# Fitting a helical minibinder to 4-carboxymuconolactone decarboxylase

A surface that mixes charged side chains, nonpolar patches and exposed backbone poses several chemical problems at once. A binder must complement the charges, cover the nonpolar atoms and compensate any polar group that it takes away from water. This site on bacterial 4-carboxymuconolactone decarboxylase was such a surface, formed by helices and their adjoining loops.

Target sequence: MSEQDRERGKARRTEVMGEPFVERAMRDLDGFSRPLQDWLNEHAWGSTWQRGGIDLKTRSLCTCAMLAALGRSTELKGHVRGALNNGATLVEIREVLLHSALYAGAPAAVEAFRSAREVIAELGLELPDDAS

Starting minibinder, 94 residues: MEENRRKLRRLIRKLEALLRNPGITPSARRTVERMIRNIQNFLNAYAGDDSEETSELAHFLNHYLHKQTRRMPPEDLGLTAEELERRFGNPDAD

Backbone model:
């Protein structure tokens, strides 16, 4: 991976997660933290996030499902915003998180819904209808 | 924060201009009205909140709603693709 790959990854990360998120992640890096951030930009954001086999919306929804299953609430909130930013609807996010309950169990799904509800509230978004 | 609030208020004015466009469809009108309510609710809920966290949320909301508007079919807004891009292509423009 090259410096250009790292910059391309940072650009994609910014596209998905938003400029303030990336600025905060890169702020005041030290010798302990910089290698992780370089790795994320170069190898995560510069690798699968560059692939066109699924669009960014679909990739964000998959990421939300995985983070819900892993119980990673802070990261899930960021990626719920990323999914919205990539054109996912609240209905699509709800259905992905609900489906995750089947395979990851109800406690993980309950926490994931709480995290998504927090994002909705923080952004002042209107809740979707319960018709599916 | 005061800058991001000004950008959100400017976005309200841009969205209100779309509501006055004769070519807007009923469905697009409802969507634009929802966006305006979203911004108003956000600004009311965070009135006087100058925290970095709220500033970042305001930035996100401004960019998010610009993107959502740009994703709408221009004809549903009564616009050409060029007009839509001109009005909503730069969320950070004053």

All structures and outcomes here were computed rather than measured, with each variant judged by its predicted interface.

In the starting model, the binder's second helix lay against target residues E122 to E126. Its third helix ran past the target's P20, R24 and R27 and on to L84, N85 and N86. Each variant was built on the best design so far, called the reference, and compared with it.

## The two edges of the interface

R34Y, in the binder's second helix, came out behind the starting design in the prediction. The arginine had rested against target E126 and formed a salt bridge with it. Tyrosine stayed against that residue and hydrogen-bonded to its backbone, but a neutral ring cannot pair charges with a carboxylate. The new bond apparently did not repay the lost salt bridge, and R34 stayed.

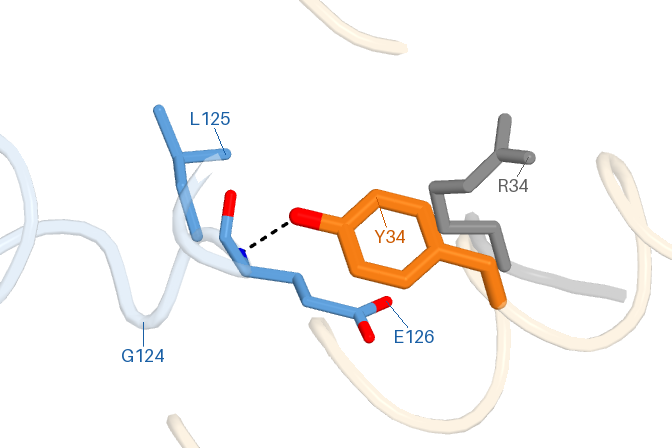
R34Y beside target G124, L125 and E126, with the old side chain gray, the new one orange and the target's residues blue, as in all close-ups. Here and below, any dashes link polar atoms that lie close in one sampled model; the discussion ignores those that don't recur across predictions.

R71T, in the third helix, ranked lower. The binder's arginine had donated a hydrogen bond to the backbone of target N85 and leaned on N86, whereas threonine made no lasting contact. Elsewhere, binder K67 gained a bond to the N85 backbone, and binder Y46 and L57 settled against target E122 and L123, respectively. These additions did not compensate, which suggested that arginine's reach mattered.

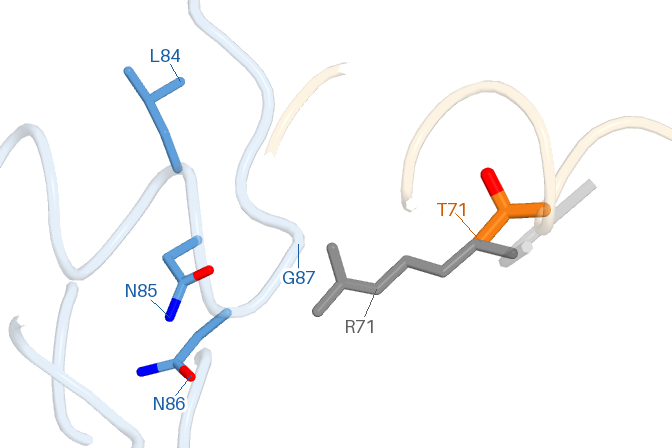
R71T near target L84, N85, N86 and G87.

R71S also underperformed in silico. Serine can form hydrogen bonds, but it was probably too short to span the gap to target N85 and N86, and both contacts disappeared. Binder K67 again picked up the N85 backbone, while binder N38 lost its bonds to the backbone of target L123 and G124. The starting design remained the reference.

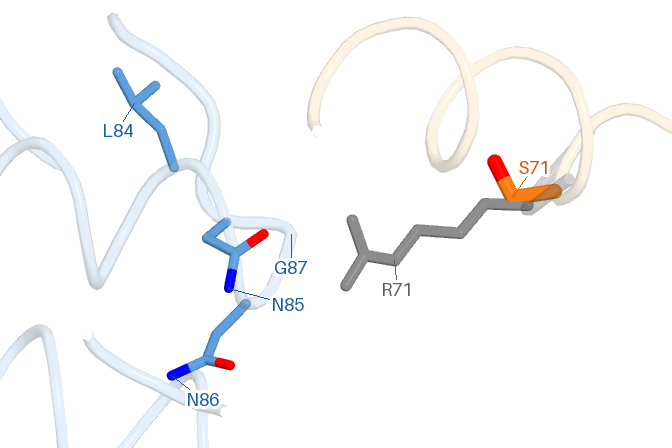
R71S with the target stretch from L84 to G87.

## The second helix and the target's E122–E126 stretch

F42D came out far behind in the prediction. The binder's phenylalanine had only grazed target E122 and L123, yet with aspartate there the binder could not be placed reliably on the target. The old contacts alone did not explain so large an effect. The ring may have supported the binder's own fold, or a negative charge may have been poorly tolerated beside a glutamate and a leucine.

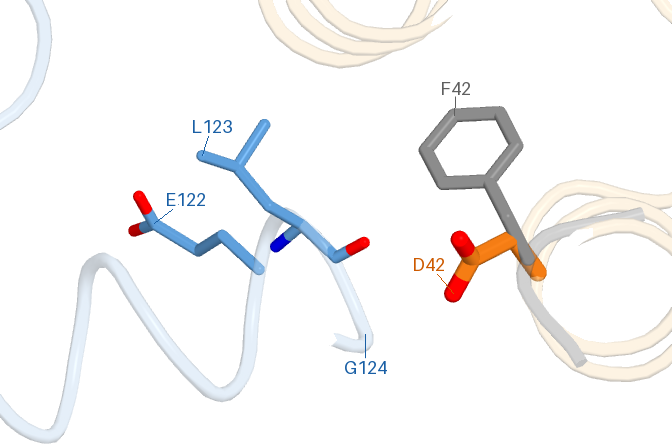
F42D opposite target E122, L123 and G124.

N38S ranked higher and became the reference. Asparagine had hydrogen-bonded to the backbone of target L123 and G124 while touching L125. Serine gave up the L123 bond and kept the rest. Around it, binder N41 now lay against target G124 and bonded to its backbone, and binder Y64 reached target L125. A smaller polar side chain plausibly let the target's loop sit closer, so that a residue making fewer bonds itself served its neighbours better.

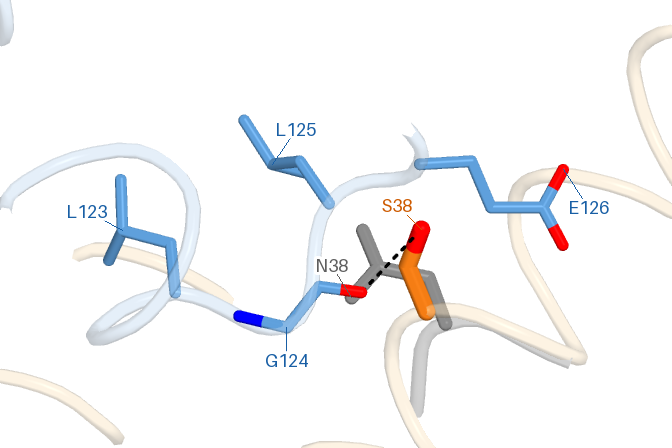
N38S against target L123, G124, L125 and E126.

## Along the target's loops

R71E was expected to hurt binding relative to the new reference. The binder's arginine had bonded to the backbone of target N85, just ahead of a loop, but glutamate held on to nothing. Binder K67 shifted to that backbone and lost its earlier hydrogen bond and packing with N85. A charged glutamate side chain has no hydrogen to donate, so it was an unlikely partner for a backbone carbonyl.

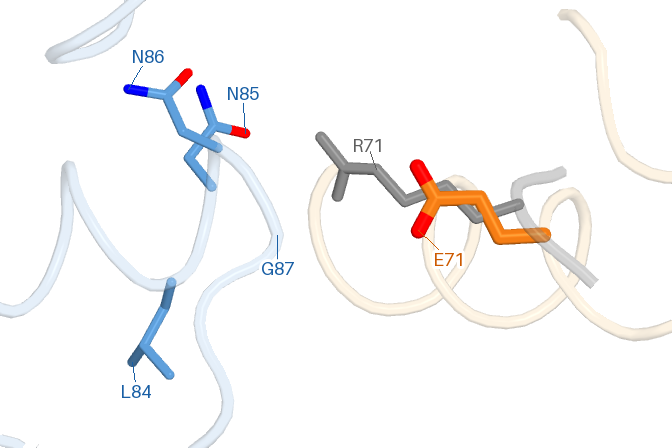
R71E facing target L84, N85, N86 and G87.

The combination of S38Y, E56A and H59Y underperformed in silico. In the binder's second helix, Y38 lay on target L125 and E126 but lacked serine's bond to G124. In the third, A56 touched target P20 and F21 but gave up the salt bridge to R24, while Y59 kept target P20 and added packing and a hydrogen bond with E19. The lost polar links may have outweighed the added surface, although the blame could not be assigned to any one swap.

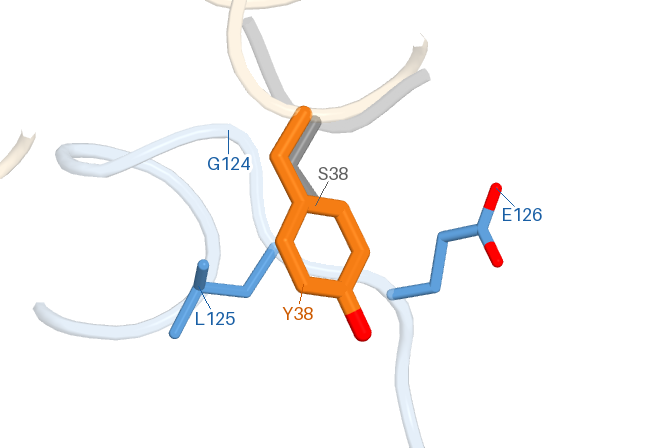
S38Y alongside target G124, L125 and E126.

S38I, made alone, ranked lower. Isoleucine still touched target L125 but could not hydrogen-bond to the G124 backbone. Binder N41 also lost its hold on G124, and binder F42 came away from target L123. A bulkier, branched side chain probably pushed the loop outward, consistent with a position suited to something small and polar. S38 was retained.

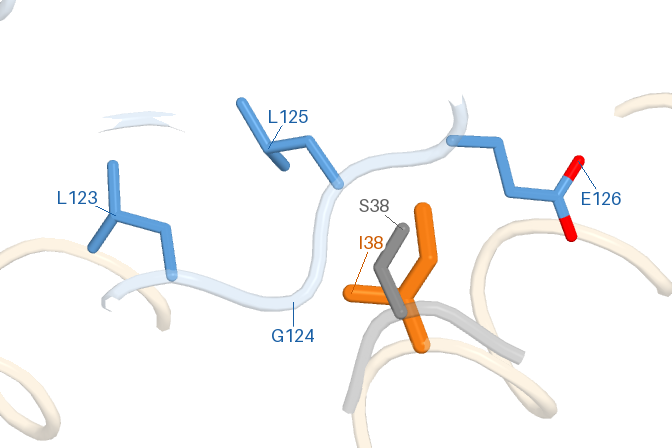
S38I next to target residues L123 to E126.

## The middle of the third helix

Together, F60N, Y64R and K67S ranked far lower than the reference. Binder F60 had sat among target R81, N85 and L123, Y64 had covered target L84 and L125, and K67 had touched and hydrogen-bonded to target N85. The variant gave no dependable arrangement of the complex, so new contacts could not be read. Replacing both aromatic rings with polar groups presumably removed much of the nonpolar centre, but this variant did not separate the three effects.

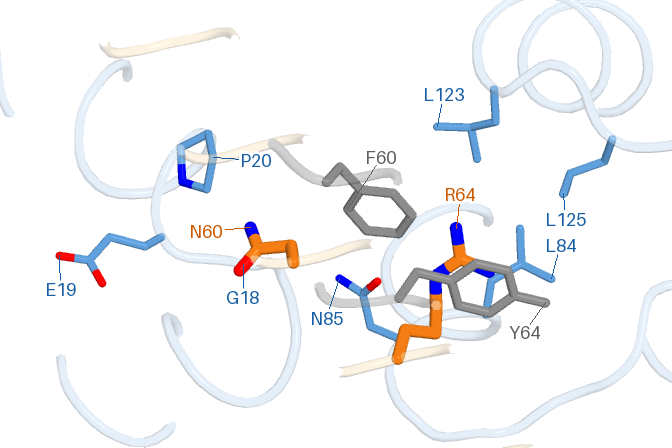
Y64R and F60N with target G18, E19, P20, L84, N85, L123 and L125.

Y64R by itself also came out far behind in the prediction. Where tyrosine had lain on target L84 and L125, arginine left the binder without a trustworthy placement. A charged group is costly to strip of water, and leucine side chains offer it no partner, which was the likely difficulty. This swap was therefore enough to disrupt the modelled complex, leaving the individual effects of F60N and K67S unknown.

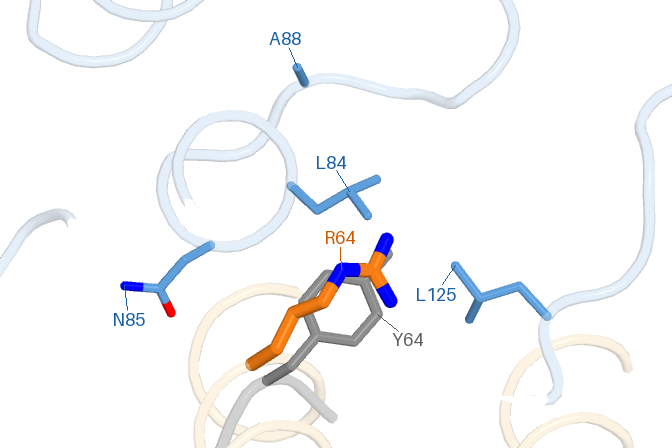
Y64R among target L84, N85, A88 and L125.

H59Y alone ranked about level with the reference and was not kept. Both rings rested on target P20, suggesting that either could provide a surface for the proline. The bond to target E19 seen in the earlier combination did not appear. The result hinted that the earlier setback had come from S38Y, E56A or the swaps acting together.

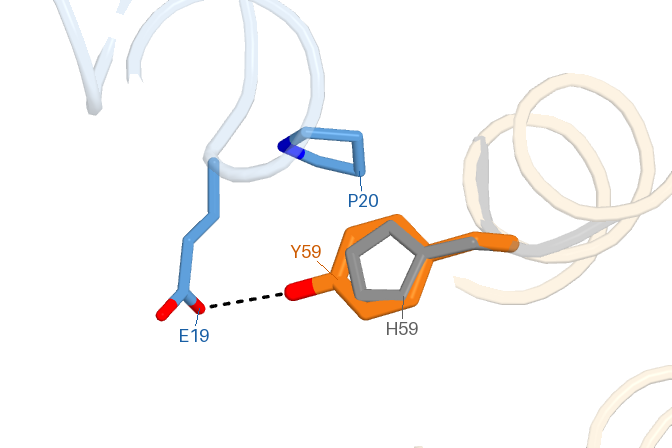
H59Y beside target E19 and P20.

Y64N was expected to hurt binding severely. Asparagine still touched target L84 and even bonded to its backbone, and binder R71 gained contact with target G87, but position 64 no longer reached L125. Taken with Y64R, this suggested that the position needed a substantial nonpolar surface, for which a hydrogen bond was a poor substitute.

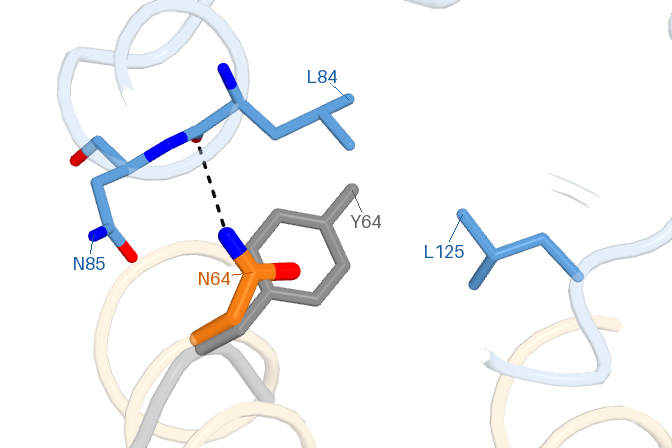
Y64N near target L84, N85 and L125.

## Around target L84 and N85

R71Q ranked lower. Glutamine is fairly long and can donate hydrogen bonds, yet it did not reproduce arginine's link to the backbone of target N85 or find another stable contact. Binder K67 bonded to that backbone but ceased to pack against N85. Arginine's extra length, its positive charge or both seemed to matter. Target N85 lay near the end of a helix, where free backbone carbonyls often welcome a cationic donor.

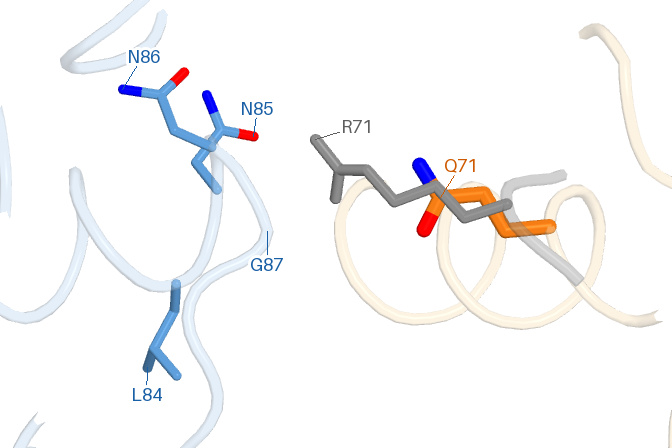
R71Q opposite target L84, N85, N86 and G87.

R71L underperformed by a wide margin in silico. Leucine lost the bond to the target N85 backbone and found nothing to hold in exchange, while binder K67 traded its earlier N85 contacts for a backbone bond. Much the same had happened with glutamate, so the contacts did not explain the larger drop. A nonpolar group at this polar edge may have carried an extra cost. The reference still differed from the start only by N38S.

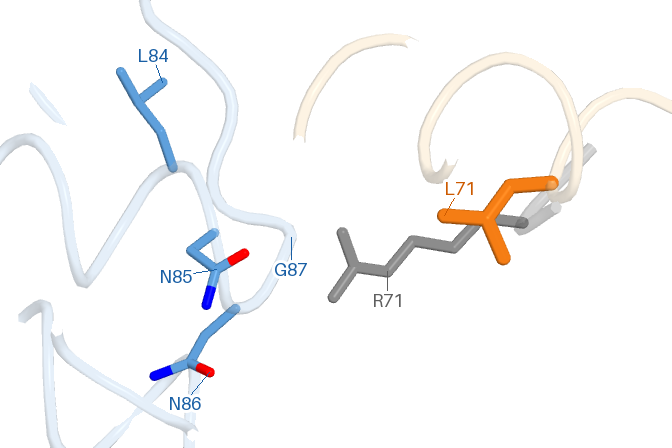
R71L by target residues L84 to G87.

Y64M came out ahead in the prediction and was carried forward. Tyrosine had touched target L84 and L125, whereas methionine lay along L84 and N85. Binder F60 now also reached target G18 and F21, and binder R71 met target G87. A flexible, nonpolar chain may have covered the leucine while letting the helix seat more fully. Because methionine also gave up L125, the loss of that contact alone was unlikely to explain the Y64N result.

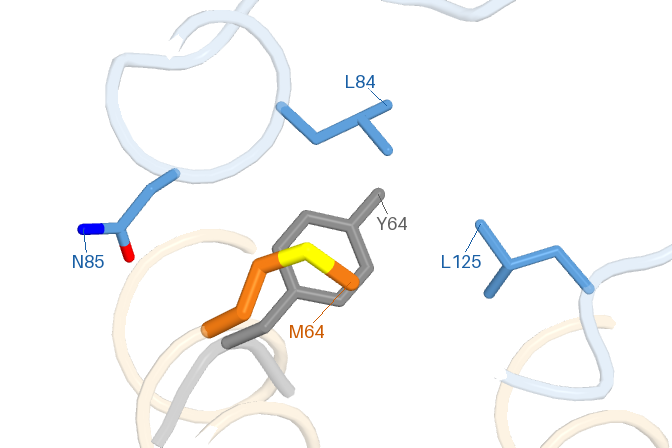
Y64M against target L84, N85 and L125.

## The charged flanks

R37Y, E56W and M64L together left the ranking essentially unchanged, and none was adopted. Binder Y37 stayed against target E126 without arginine's salt bridge. Binder W56 likewise gave up a salt bridge, to target R24, but spread over P20, F21, R24 and R81 and bonded to the P20 backbone. L64 kept methionine's contacts with target L84 and N85.

Nearby, binder R34 and E53 formed salt bridges with target E126 and R24, respectively, and binder H59 bonded to target E23. However, binder Y46 lost its bond to the target E122 backbone, and F60 withdrew from target G18 and F21. Gains and losses may have cancelled, so no individual swap could be called neutral.

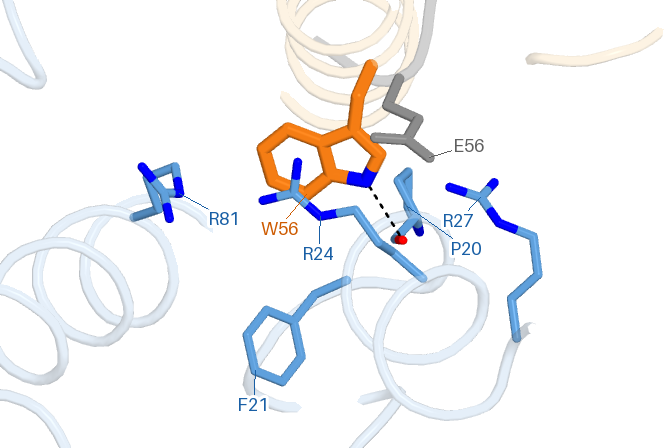
E56W with target P20, F21, R24, R27 and R81.

E52D, in the third helix, made no appreciable difference in silico. The binder's glutamate had formed a salt bridge with target R27, while aspartate, shorter by a methylene group, had no persistent partner. That bridge apparently contributed little, as is common for charge pairs exposed to water. The reference kept E52.

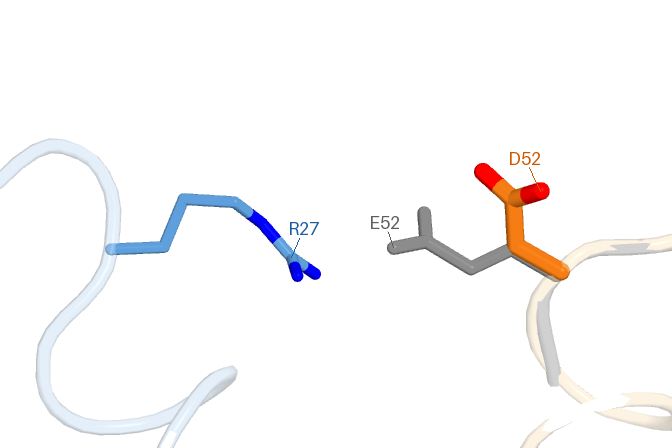
E52D near target R27.

T54A, E56D and H59K, all in the third helix, jointly outperformed the reference in silico and were kept. Binder D56 preserved the salt bridge to target R24 and the contact with P20, and also touched F21. Binder K59 stayed on P20 and added a salt bridge to target E19, which histidine had not made. Position 54 had no regular contact with the target before or after, though alanine generally suits a helix better than threonine.

Binder E52 also gained packing and a salt bridge with target R24, and binder K67 bonded to the target N85 backbone. Better charge matching and a steadier helix were both plausible reasons, but the credit belonged to the three swaps as a group.

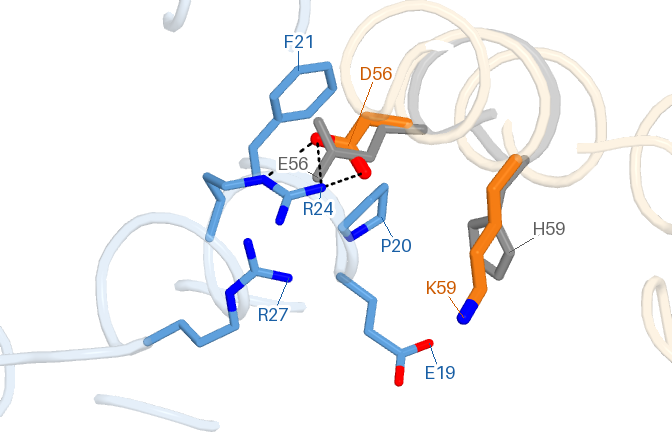
E56D and H59K across from target E19, P20, F21, R24 and R27.

E53R ranked about the same as this new reference and was not retained. The binder's glutamate had sat close to the like charge of target E122. Arginine turned that repulsion into a salt bridge but brought its own charge near target R81. Between target residues of opposite sign, the reversal seemed to exchange one unfavourable neighbour for another.

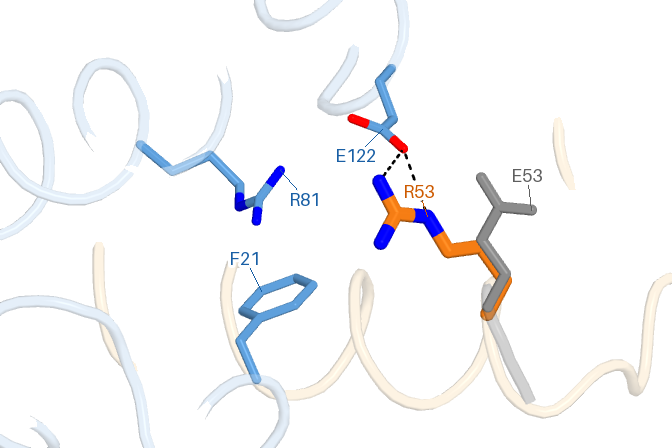
E53R amid target F21, R81 and E122.

## The interface as a whole

The best design carried N38S, T54A, E56D, H59K and Y64M. It ranked far higher than the start, and its interface was predicted with confidence.

Final sequence: MEENRRKLRRLIRKLEALLRNPGITPSARRTVERMIRSIQNFLNAYAGDDSEEASDLAKFLNHMLHKQTRRMPPEDLGLTAEELERRFGNPDAD

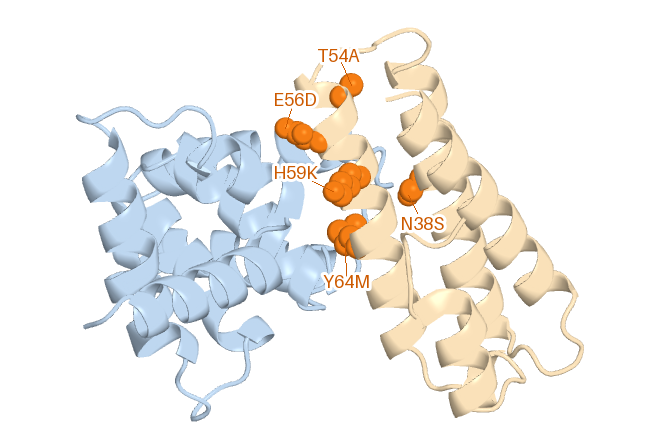
The whole final complex, with the target pale blue, the binder pale orange and the side chains that differ from the start shown as orange spheres.

At the centre, the predictions favoured nonpolar binder side chains. Methionine was preferred at 64, against target L84, while arginine or asparagine there ranked far lower. F42 lay against target L123 and did not tolerate a change to aspartate. F60 touched target G18, F21, R81, N85 and L123, making its ring look worth keeping, although it was never changed alone.

Along the target's exposed backbone, the predictions favoured hydrogen-bond donors of suitable length. A small serine at binder position 38 worked with N41 to hold target G124, and branched isoleucine disrupted that arrangement. At binder position 71, arginine reached the backbone of target N85 alongside K67, and every shorter replacement tried, whether polar, acidic or nonpolar, fell behind.

On the flanks, the favoured binder placed R34 and R37 by target E126, D56 by target R24 and K59 by target E19, the latter two supported only as part of a combination. Swaps at binder positions 52 and 53 changed little. Overall, the modelled site preferred a nonpolar centre bordered by backbone hydrogen bonds and complementary charges, and the changes to avoid were charge in that centre, bulk at 38 and loss of arginine at 34 or 71.